Substitutions in a minibinder against elongation factor Tu

The target is elongation factor Tu from Pelagibius, possibly a single domain of it.

Target sequence: MPQPTPDIEAEIRFLPTEEGGKNIPCRSGYFPNHDFGLPGSLNDARHSFPDVEEVRPGDTVRSEMTFLAPELQRGRLYEGFDFTVQEGNWIVGYGRVTKVLNPDLLQPVG

Starting binder sequence: MEFKPRFVLLINKKTGEVLGSLSFKENLTPEEIKEAKKIYRKWVEEALEFFDLSPEEIEIVYEN

Co-folded model of the target and the binder:
Amino acid sequence: MPQPTPDIEAEIRFLPTEEGGKNIPCRSGYFPNHDFGLPGSLNDARHSFPDVEEVRPGDTVRSEMTFLAPELQRGRLYEGFDFTVQEGNWIVGYGRVTKVLNPDLLQPVG
Amino acid sequence: MEFKPRFVLLINKKTGEVLGSLSFKENLTPEEIKEAKKIYRKWVEEALEFFDLSPEEIEIVYEN
């Protein structure tokens, strides 16, 4: 089933299990919460991992992300923006925005 | 004083795979709660469809 048009592309480094990361792999459709530095707001997003069938703890992968509430990131994002990938309060990975595909989210140049 | 979760985790019962998590801001108004419940229901329905799961195959976990 095709994904909606994504809001951003990111590179995600999932922590190895021995460093406190996930014990169980994930795959496209994975919909965790994230900390983009905007306290008390919803930062949930669905991931698509177009290059792999499965993401294992310790992997670094390309992700296409679609936000649940993209308006919360309006005008805030840029290439190189760092964020966490979380399951509740548990940090399972670290992401860095590589492309802002939804122009509404792009920080103005100027 | 009513308790409201900060997160809702959706888990495949058989595998333990965390399929996703929703986060909630603190101090939602009644209108925001109504909207959040609508989003939550849609999110669960989409996950079941995406992963080809039935409602009895998932577990919902609430976290503070």
């Amino acid at each position: 089933m095709p994904q909606p048009t994504p809001d951003i592309e990111a590179e995600i480094r999932f922590l190895p299990t021995e460093e406190g990361g996930k014990n169980i792999p994930c795959r496209s459709g994975y919909f965790p919460n994230h900390d983009f530095g905007l306290p008390g707001s919803l930062n949930d997003a669905r991931h698509s991992f177009p290059d792999v069938e499965e993401v294992r703890p310790g992997d670094t992968v390309r992700s296409e992300m679609t936000f649940l509430a993209p308006e919360l990131q309006r005008g805030r994002l840029y290439e190189g923006f760092d964020f966490t990938v979380q399951e509740g309060n548990w940090i399972v990975g670290y992401g860095r925005v590589t492309k802002v595909l939804n122009p509404d989210l792009l920080q103005p140049v100027g | 004083m009513e308790f409201k979760p900060r997160f809702v985790l959706l888990i495949n019962k058989k595998t333990g795979e965390v399929l996703g998590s929703l986060s909630f801001k603190e101090n939602l108004t009644p209108e925001e709660i109504k909207e959040a419940k609508k989003i939550y229901r849609k999110w669960v329905e989409e996950a079941l469809e995406f992963f080809d799961l039935s409602p009895e195959e998932i577990e919902i976990v609430y976290e503070n």

All structures and binding outcomes here are computed predictions, not measurements.

The first candidate is Leu9Phe + Lys25Pro. Leu9, on the binder's first strand, grazes target Gly88, while Lys25, in a loop, rests against target Gly40. Modelling finds the pair inconsequential, and the parent sequence, the best design so far, is kept. Phe9 packs against target Glu87 and Gly88, but Pro25 only skims the target, so a gain and a loss may cancel.

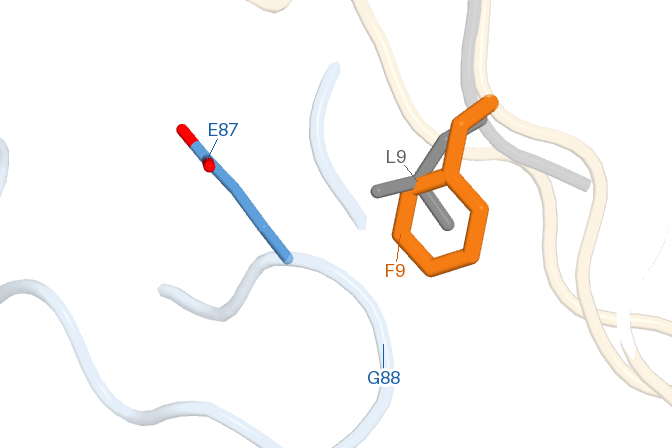
Leu9Phe beside target Glu87 and Gly88, with the old side chain gray, the new one orange and target residues blue. Here and below, any dashes link polar atoms that lie close in one sampled model; the text goes by what most predictions agree on, which may be fewer bonds.

Phe7Glu replaces a first-strand ring that lies against target Asn33, Gly88 and Asn89. With it in place, predicted binding is far weaker than for the parent sequence. No reliable bound arrangement emerges, probably because a small, charged side chain cannot replace the ring's broad nonpolar face.

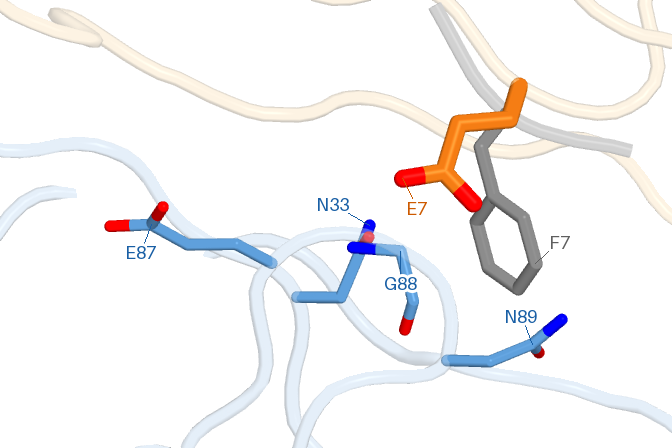
Phe7Glu with target Asn33, Glu87, Gly88 and Asn89.

In Gly16Tyr + Ser23Gln, the loop glycine brushes target Ile24, and the second-strand serine touches target Asn33 and hydrogen-bonds to Asp44. The pair is predicted to weaken the interaction. Tyr16 adds little contact, and Gln23 trades the Asp44 bonds for one to the backbone of target Leu42. The short serine may suit this spacing better.

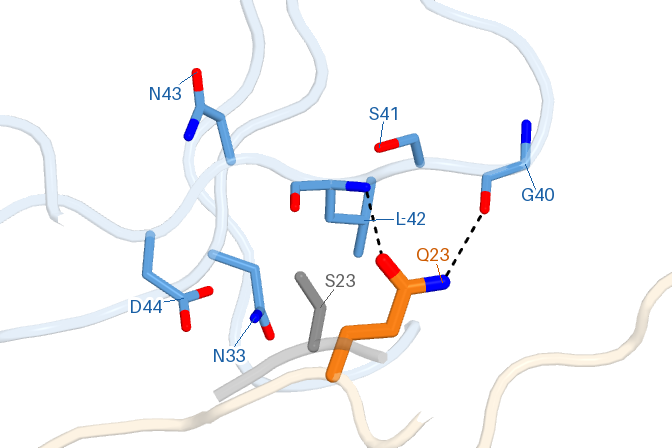
Ser23Gln with target Asn33, Leu42 and Asp44.

Next comes Gly20Arg + Leu22Val + Ile39Leu. On the second strand, Gly20 grazes target Phe31 and Pro32, and Leu22 packs against target Asp44; Ile39, in the helix, meets target Leu68. The expected result is a much poorer binder. Arg20 contacts target Phe31 while binder Trp43 loses it, suggesting crowding. Val22 and Leu39 also lose packing, so the blame cannot be assigned.

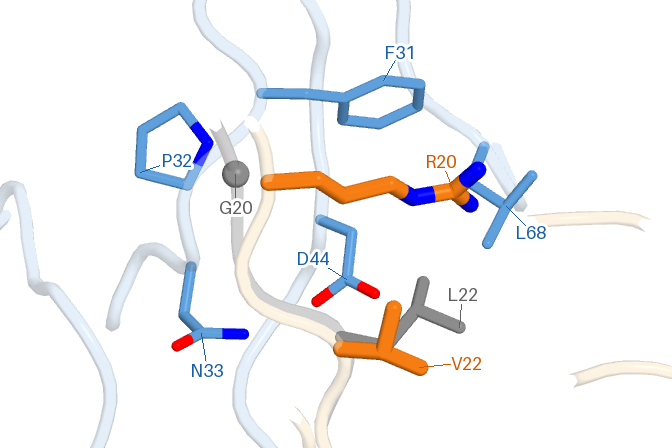
Gly20Arg and Leu22Val with target Phe31, Pro32, Asn33, Asp44 and Leu68.

Ala47Met lengthens a helix residue that only just reaches target Arg46. It shifts predicted binding favorably and is carried into the parent sequence. Met47 packs against target Phe31, and binder Leu9 now meets target Glu87. The flexible, nonpolar methionine probably fills space beside the aromatic ring that alanine leaves empty.

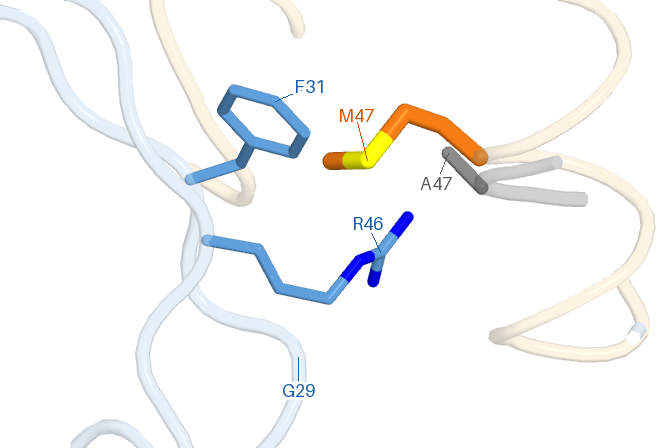
Ala47Met with target Gly29, Phe31 and Arg46.

Phe7Tyr + Phe51Thr alters the ring against target Asn33, Gly88 and Asn89, and a helix ring against target Arg27 and Gly29. The computed verdict is detrimental. Tyr7 keeps its packing and adds a hydrogen bond to target Asn89, but Thr51 makes no lasting contact, and binder Glu17 loses its salt bridge to target Arg27. Removing the ring at 51 is the likelier cause, though it is not tested alone.

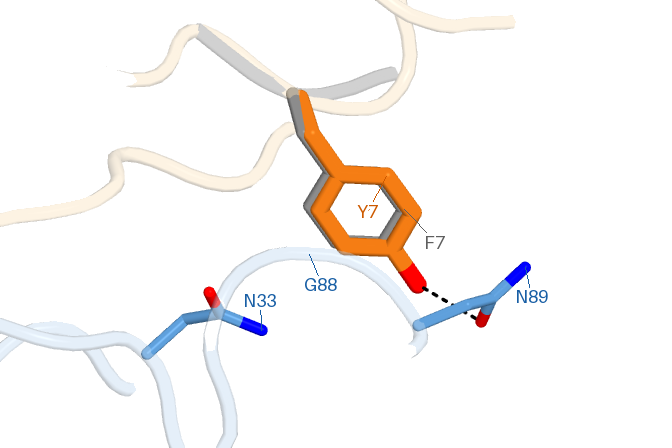
Phe7Tyr with target Asn33, Gly88 and Asn89.

In Leu9Phe + Ser21Val + Phe50Glu, Leu9 touches target Glu87, second-strand Ser21 hydrogen-bonds to target Phe31 and Asn33, and helix residue Phe50 covers target Ser28, Gly29 and Arg46. Predicted binding is stronger, and all three substitutions join the parent sequence.

Phe9 adds contact with target Gly88. Val21 gives up the bonds to target Asn33 but keeps its backbone pairing with Phe31 and packs against Asn33 and Glu87. Glu50 forms a salt bridge with target Arg46. Valine's preference for strands and the new charge pair could both help, but neither is isolated.

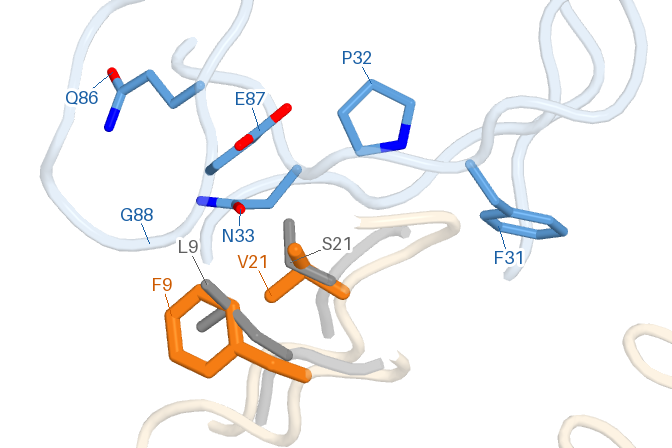
Ser21Val and Leu9Phe with target Phe31, Asn33, Glu87 and Gly88.

Gly20Ala adds a methyl group where the second strand passes target Phe31 and Pro32. This is predicted to weaken the interaction. Ala20 packs against target Phe31, but binder Trp43 loses that contact, and binder Glu17 and Phe51 lose target Arg27. Even a small side chain here seems to disturb the surrounding fit.

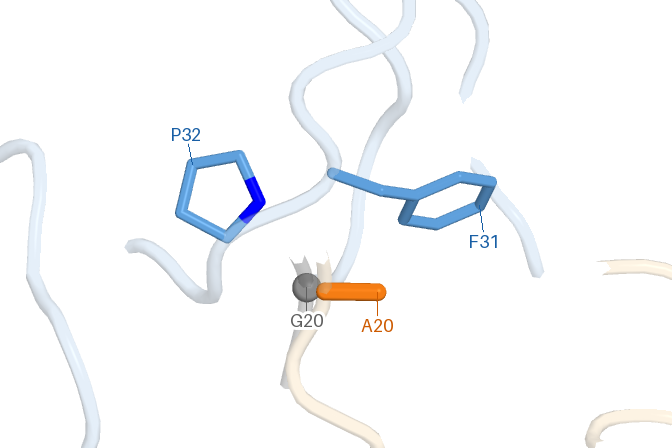
Gly20Ala with target Phe31 and Pro32.

Phe7Glu + Ile39Leu + Glu50Arg changes the ring over target Asn33, Leu42, Gly88 and Asn89, the contact with target Leu68, and the salt bridge to target Arg46. The model gives a far poorer binder. Leu39 keeps its contact, Glu7 retains only target Gly88, and Arg50 puts a positive charge near target Arg46. Repulsion probably compounds the damage already seen from Phe7Glu alone.

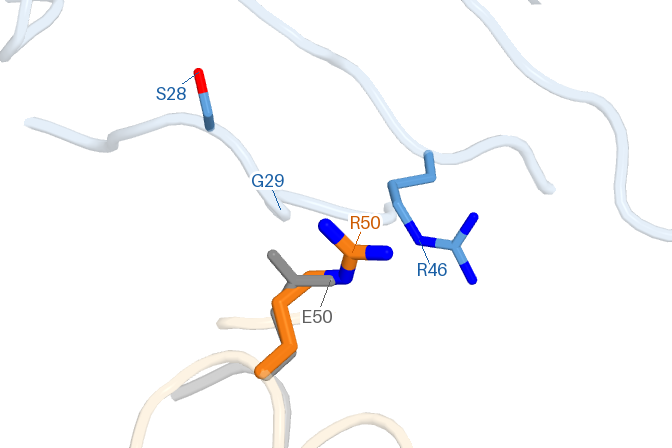
Glu50Arg with target Ser28, Gly29 and Arg46.

In Glu17Lys + Ile39Leu, the loop glutamate touches target Ile24 and pairs with Arg27, while Ile39 rests on target Leu68. Predicted binding shifts very unfavorably. Both packing contacts survive, but the salt bridge disappears. Reversing the charge beside an arginine is the likeliest explanation, although Leu39 may contribute.

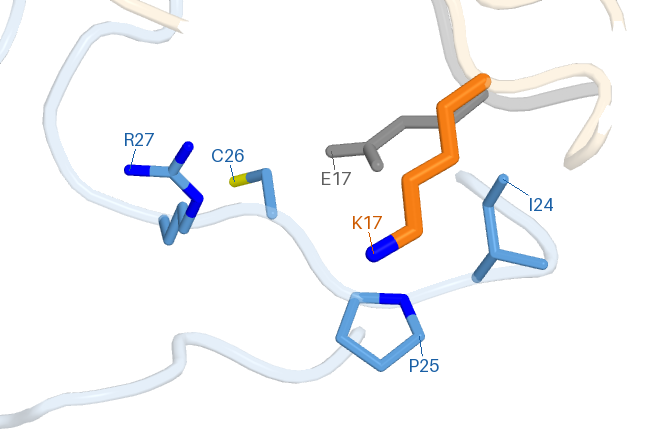
Glu17Lys with target Ile24, Pro25, Cys26 and Arg27.

Phe7Trp enlarges the ring that meets target Asn33, Leu42, Gly88 and Asn89. Modelling judges it strongly detrimental. Trp7 keeps only Gly88 and Asn89 of these, and binder Phe51 loses target Arg27. The site appears to need a particular shape, which a larger aromatic group does not supply.

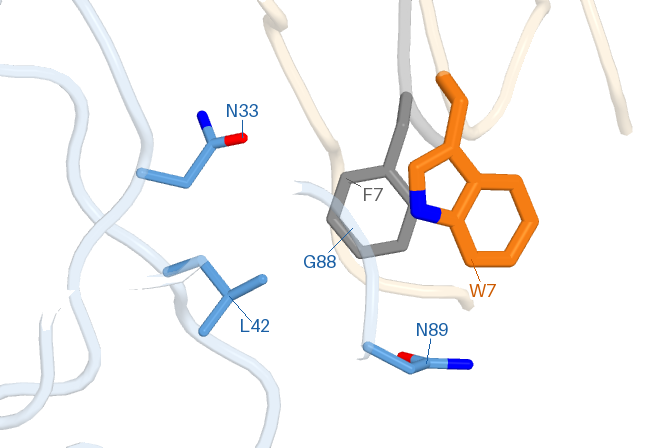
Phe7Trp with target Asn33, Leu42, Gly88 and Asn89.

Gly16Ser changes the loop residue that brushes target Ile24. With it in place, predicted binding is about the same, and the parent sequence keeps glycine. Ser16 makes the same marginal contact, suggesting that this position lies at the rim of the interface.

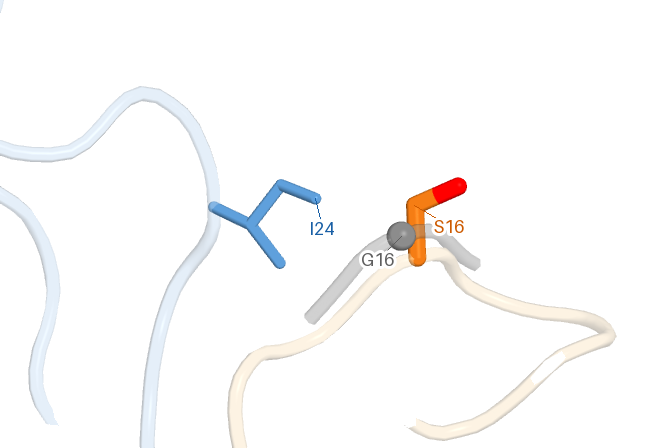
Gly16Ser beside target Ile24.

Lys4Asn + Val44Ile alters a loop residue and a helix residue, neither in regular contact with the target. The pair is predicted to strengthen the interaction and enters the parent sequence. Neither new side chain engages the target. Elsewhere, binder Val21 gains a backbone hydrogen bond to target Asn33 and binder Leu22 regains target Asp44, while binder Phe9 loses target Gly88. Direct contacts do not explain the gain; subtle repacking within the binder might.

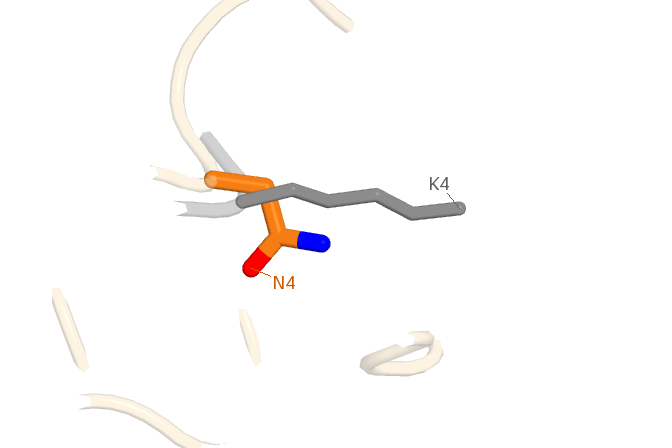
Lys4Asn, with no target residue close enough to draw.

In Val21Lys + Phe51Glu, the valine pairs with target Phe31 and packs against Asn33 and Glu87, while the phenylalanine covers target Arg27 and Gly29. A much poorer binder is expected, and no dependable complex is found. Although each new charge could pair with a nearby target residue, losing two nonpolar contacts probably costs more.

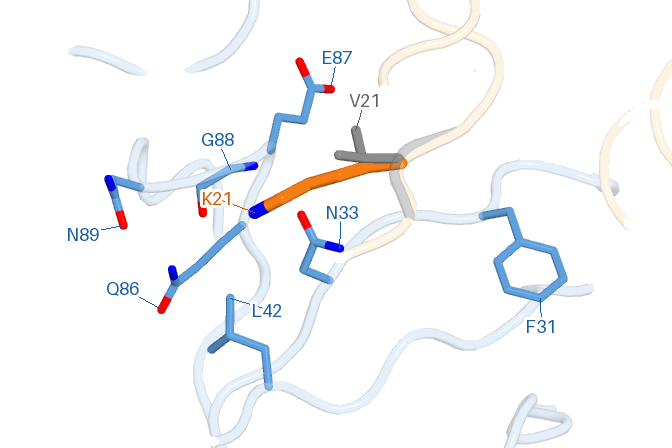
Val21Lys, laid onto the parent's pose, with target Phe31, Asn33 and Glu87.

Gly16Asn + Glu17Trp + Leu22Asn replaces the residue skimming target Ile24, the partner of target Arg27, and the leucine against target Asp44. Computed binding shifts sharply for the worse. Asn16 remains marginal, Trp17 spreads over target Ile24, Pro25 and Arg27, and Asn22 hydrogen-bonds to target Asp44. These contacts apparently cannot repay the lost salt bridge, leucine packing and backbone bond from binder Val21 to target Asn33.

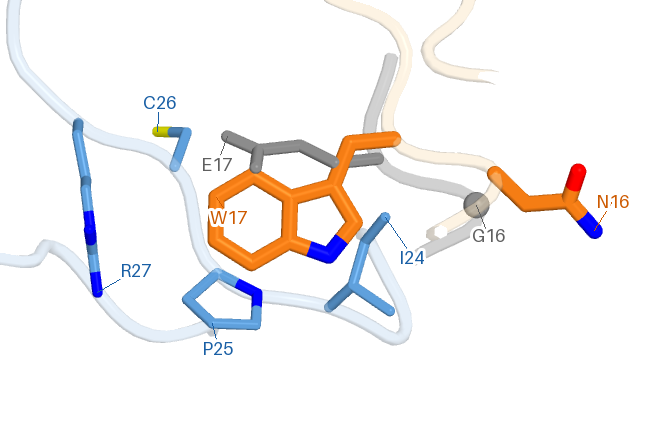
Glu17Trp and Gly16Asn with target Ile24, Pro25 and Arg27.

Leu19Lys + Leu22Asp + Ser23Arg falls entirely on the second strand, where Leu19 pairs with the backbone of target Phe31 and the other two engage target Asp44. The predicted effect is strongly detrimental, with no trustworthy pose. Three new charges may disrupt the strand pairing, and Asp22 could repel target Asp44.

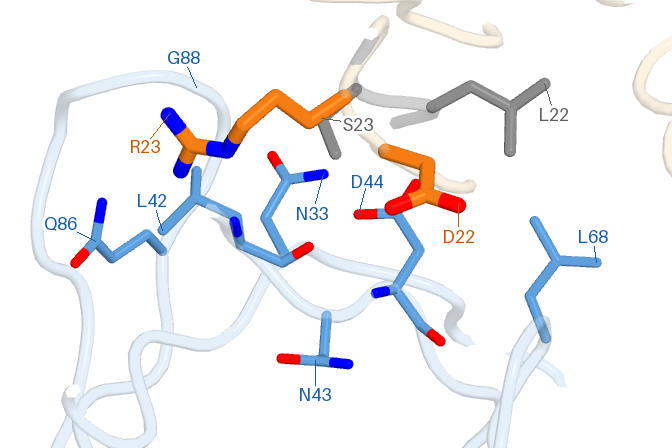
Leu22Asp and Ser23Arg, laid onto the parent's pose, with target Asn33, Leu42 and Asp44.

Phe7Arg + Leu22Glu changes the ring against target Asn33, Leu42, Gly88 and Asn89, and the leucine against target Asp44. Modelled binding is far weaker, and the complex is again uncertain. Arginine probably cannot reproduce the ring's fit, while glutamate would bring like charges together.

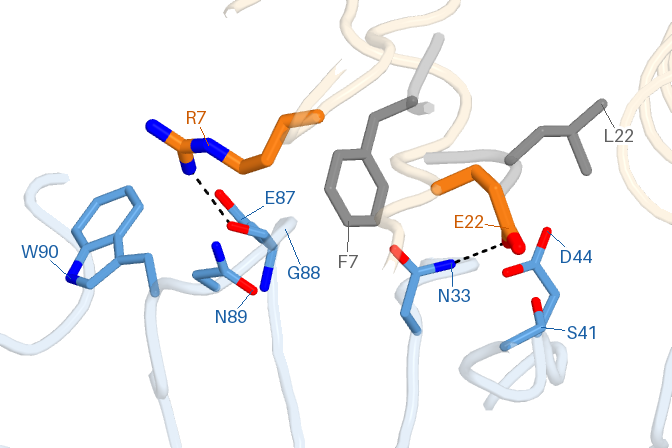
Phe7Arg and Leu22Glu with target Asn33, Asp44, Gly88 and Asn89.

In Gly20Ser + Glu50Ile + Phe51Leu, the original residues respectively graze target Phe31, pair with target Arg46, and cover target Arg27 and Gly29. The combination is predicted to weaken the interaction greatly. Ser20 hydrogen-bonds to the backbone of target Phe31, but binder Trp43 loses its contact there, as with arginine and alanine at 20. Ile50 cannot form the salt bridge and Leu51 has no stable contact, so all three may contribute.

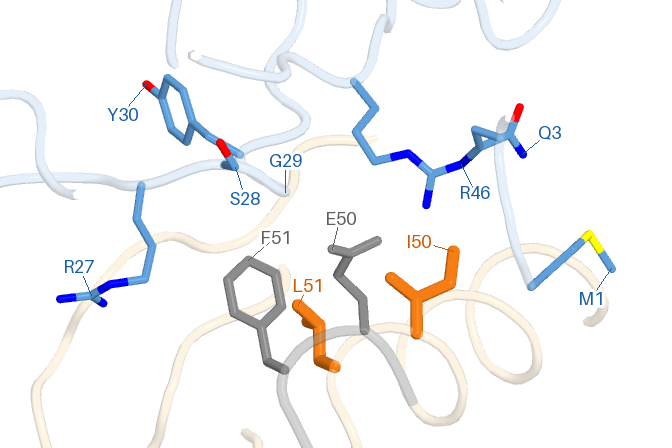
Glu50Ile and Phe51Leu with target Arg27, Gly29 and Arg46.

Phe7Met + Glu17Gln + Glu50Asp alters the first-strand ring near target Asn33 and Gly88, along with the partners of target Arg27 and Arg46. The prediction is a much poorer binder. Met7 touches only target Gly88, and neutral Gln17 loses the salt bridge. Asp50 keeps its bridge but no longer reaches target Gly29. Chemically similar replacements seem unable to preserve the fit and charge pairing together.

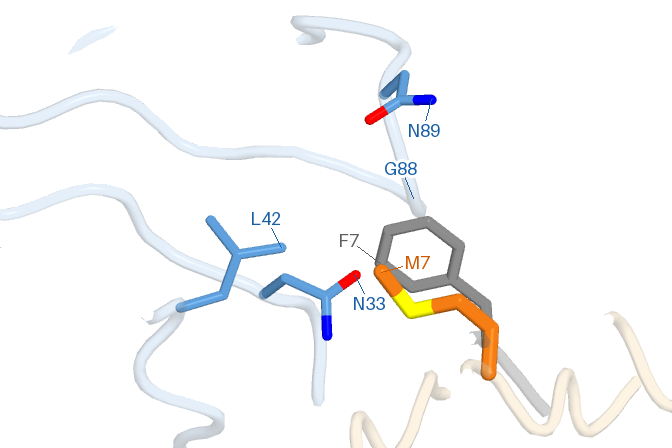
Phe7Met with target Asn33, Leu42, Gly88 and Asn89.

The best design overall carries Lys4Asn + Leu9Phe + Ser21Val + Val44Ile + Ala47Met + Phe50Glu. It is predicted to bind far better than the starting design, and its interface is modelled with confidence.

Final binder sequence: MEFNPRFVFLINKKTGEVLGVLSFKENLTPEEIKEAKKIYRKWIEEMLEEFDLSPEEIEIVYEN

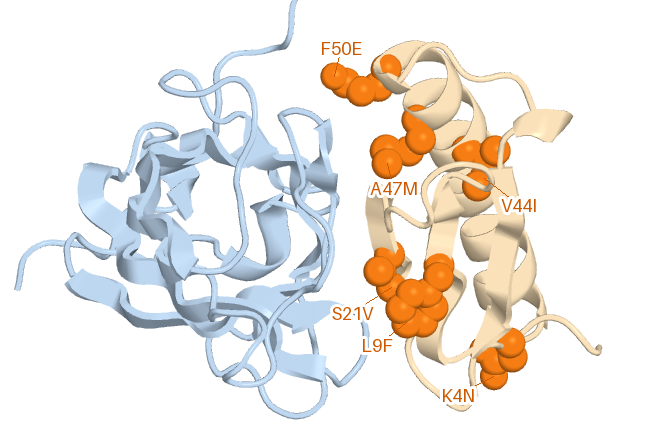
The final complex, with the target pale blue, the binder pale orange and side chains that differ from the start as orange spheres.

Against this target, the predictions favor a binder strand that pairs with the backbone at target Phe31 and Asn33, through binder Leu19 and Val21, with glycine between them. Along that strand, Leu22 packs against target Asp44 and the short Ser23 hydrogen-bonds to it. Nonpolar side chains surround the pairing: binder Phe7 against target Asn33, Leu42, Gly88 and Asn89; binder Phe9, Val18 and Val21 against target Glu87; binder Trp43 and Met47 against target Phe31; and binder Phe51 against target Arg27 and Gly29. Glutamates at binder positions 17 and 50 complement target Arg27 and Arg46.

The predictions disfavor a side chain at binder position 20, glutamate or tryptophan at 7, and combinations that remove either salt bridge, take the ring from 51 or add charge along the pairing strand. The evidence is firmest for Phe7, Gly20 and Met47, where single substitutions isolate the effect.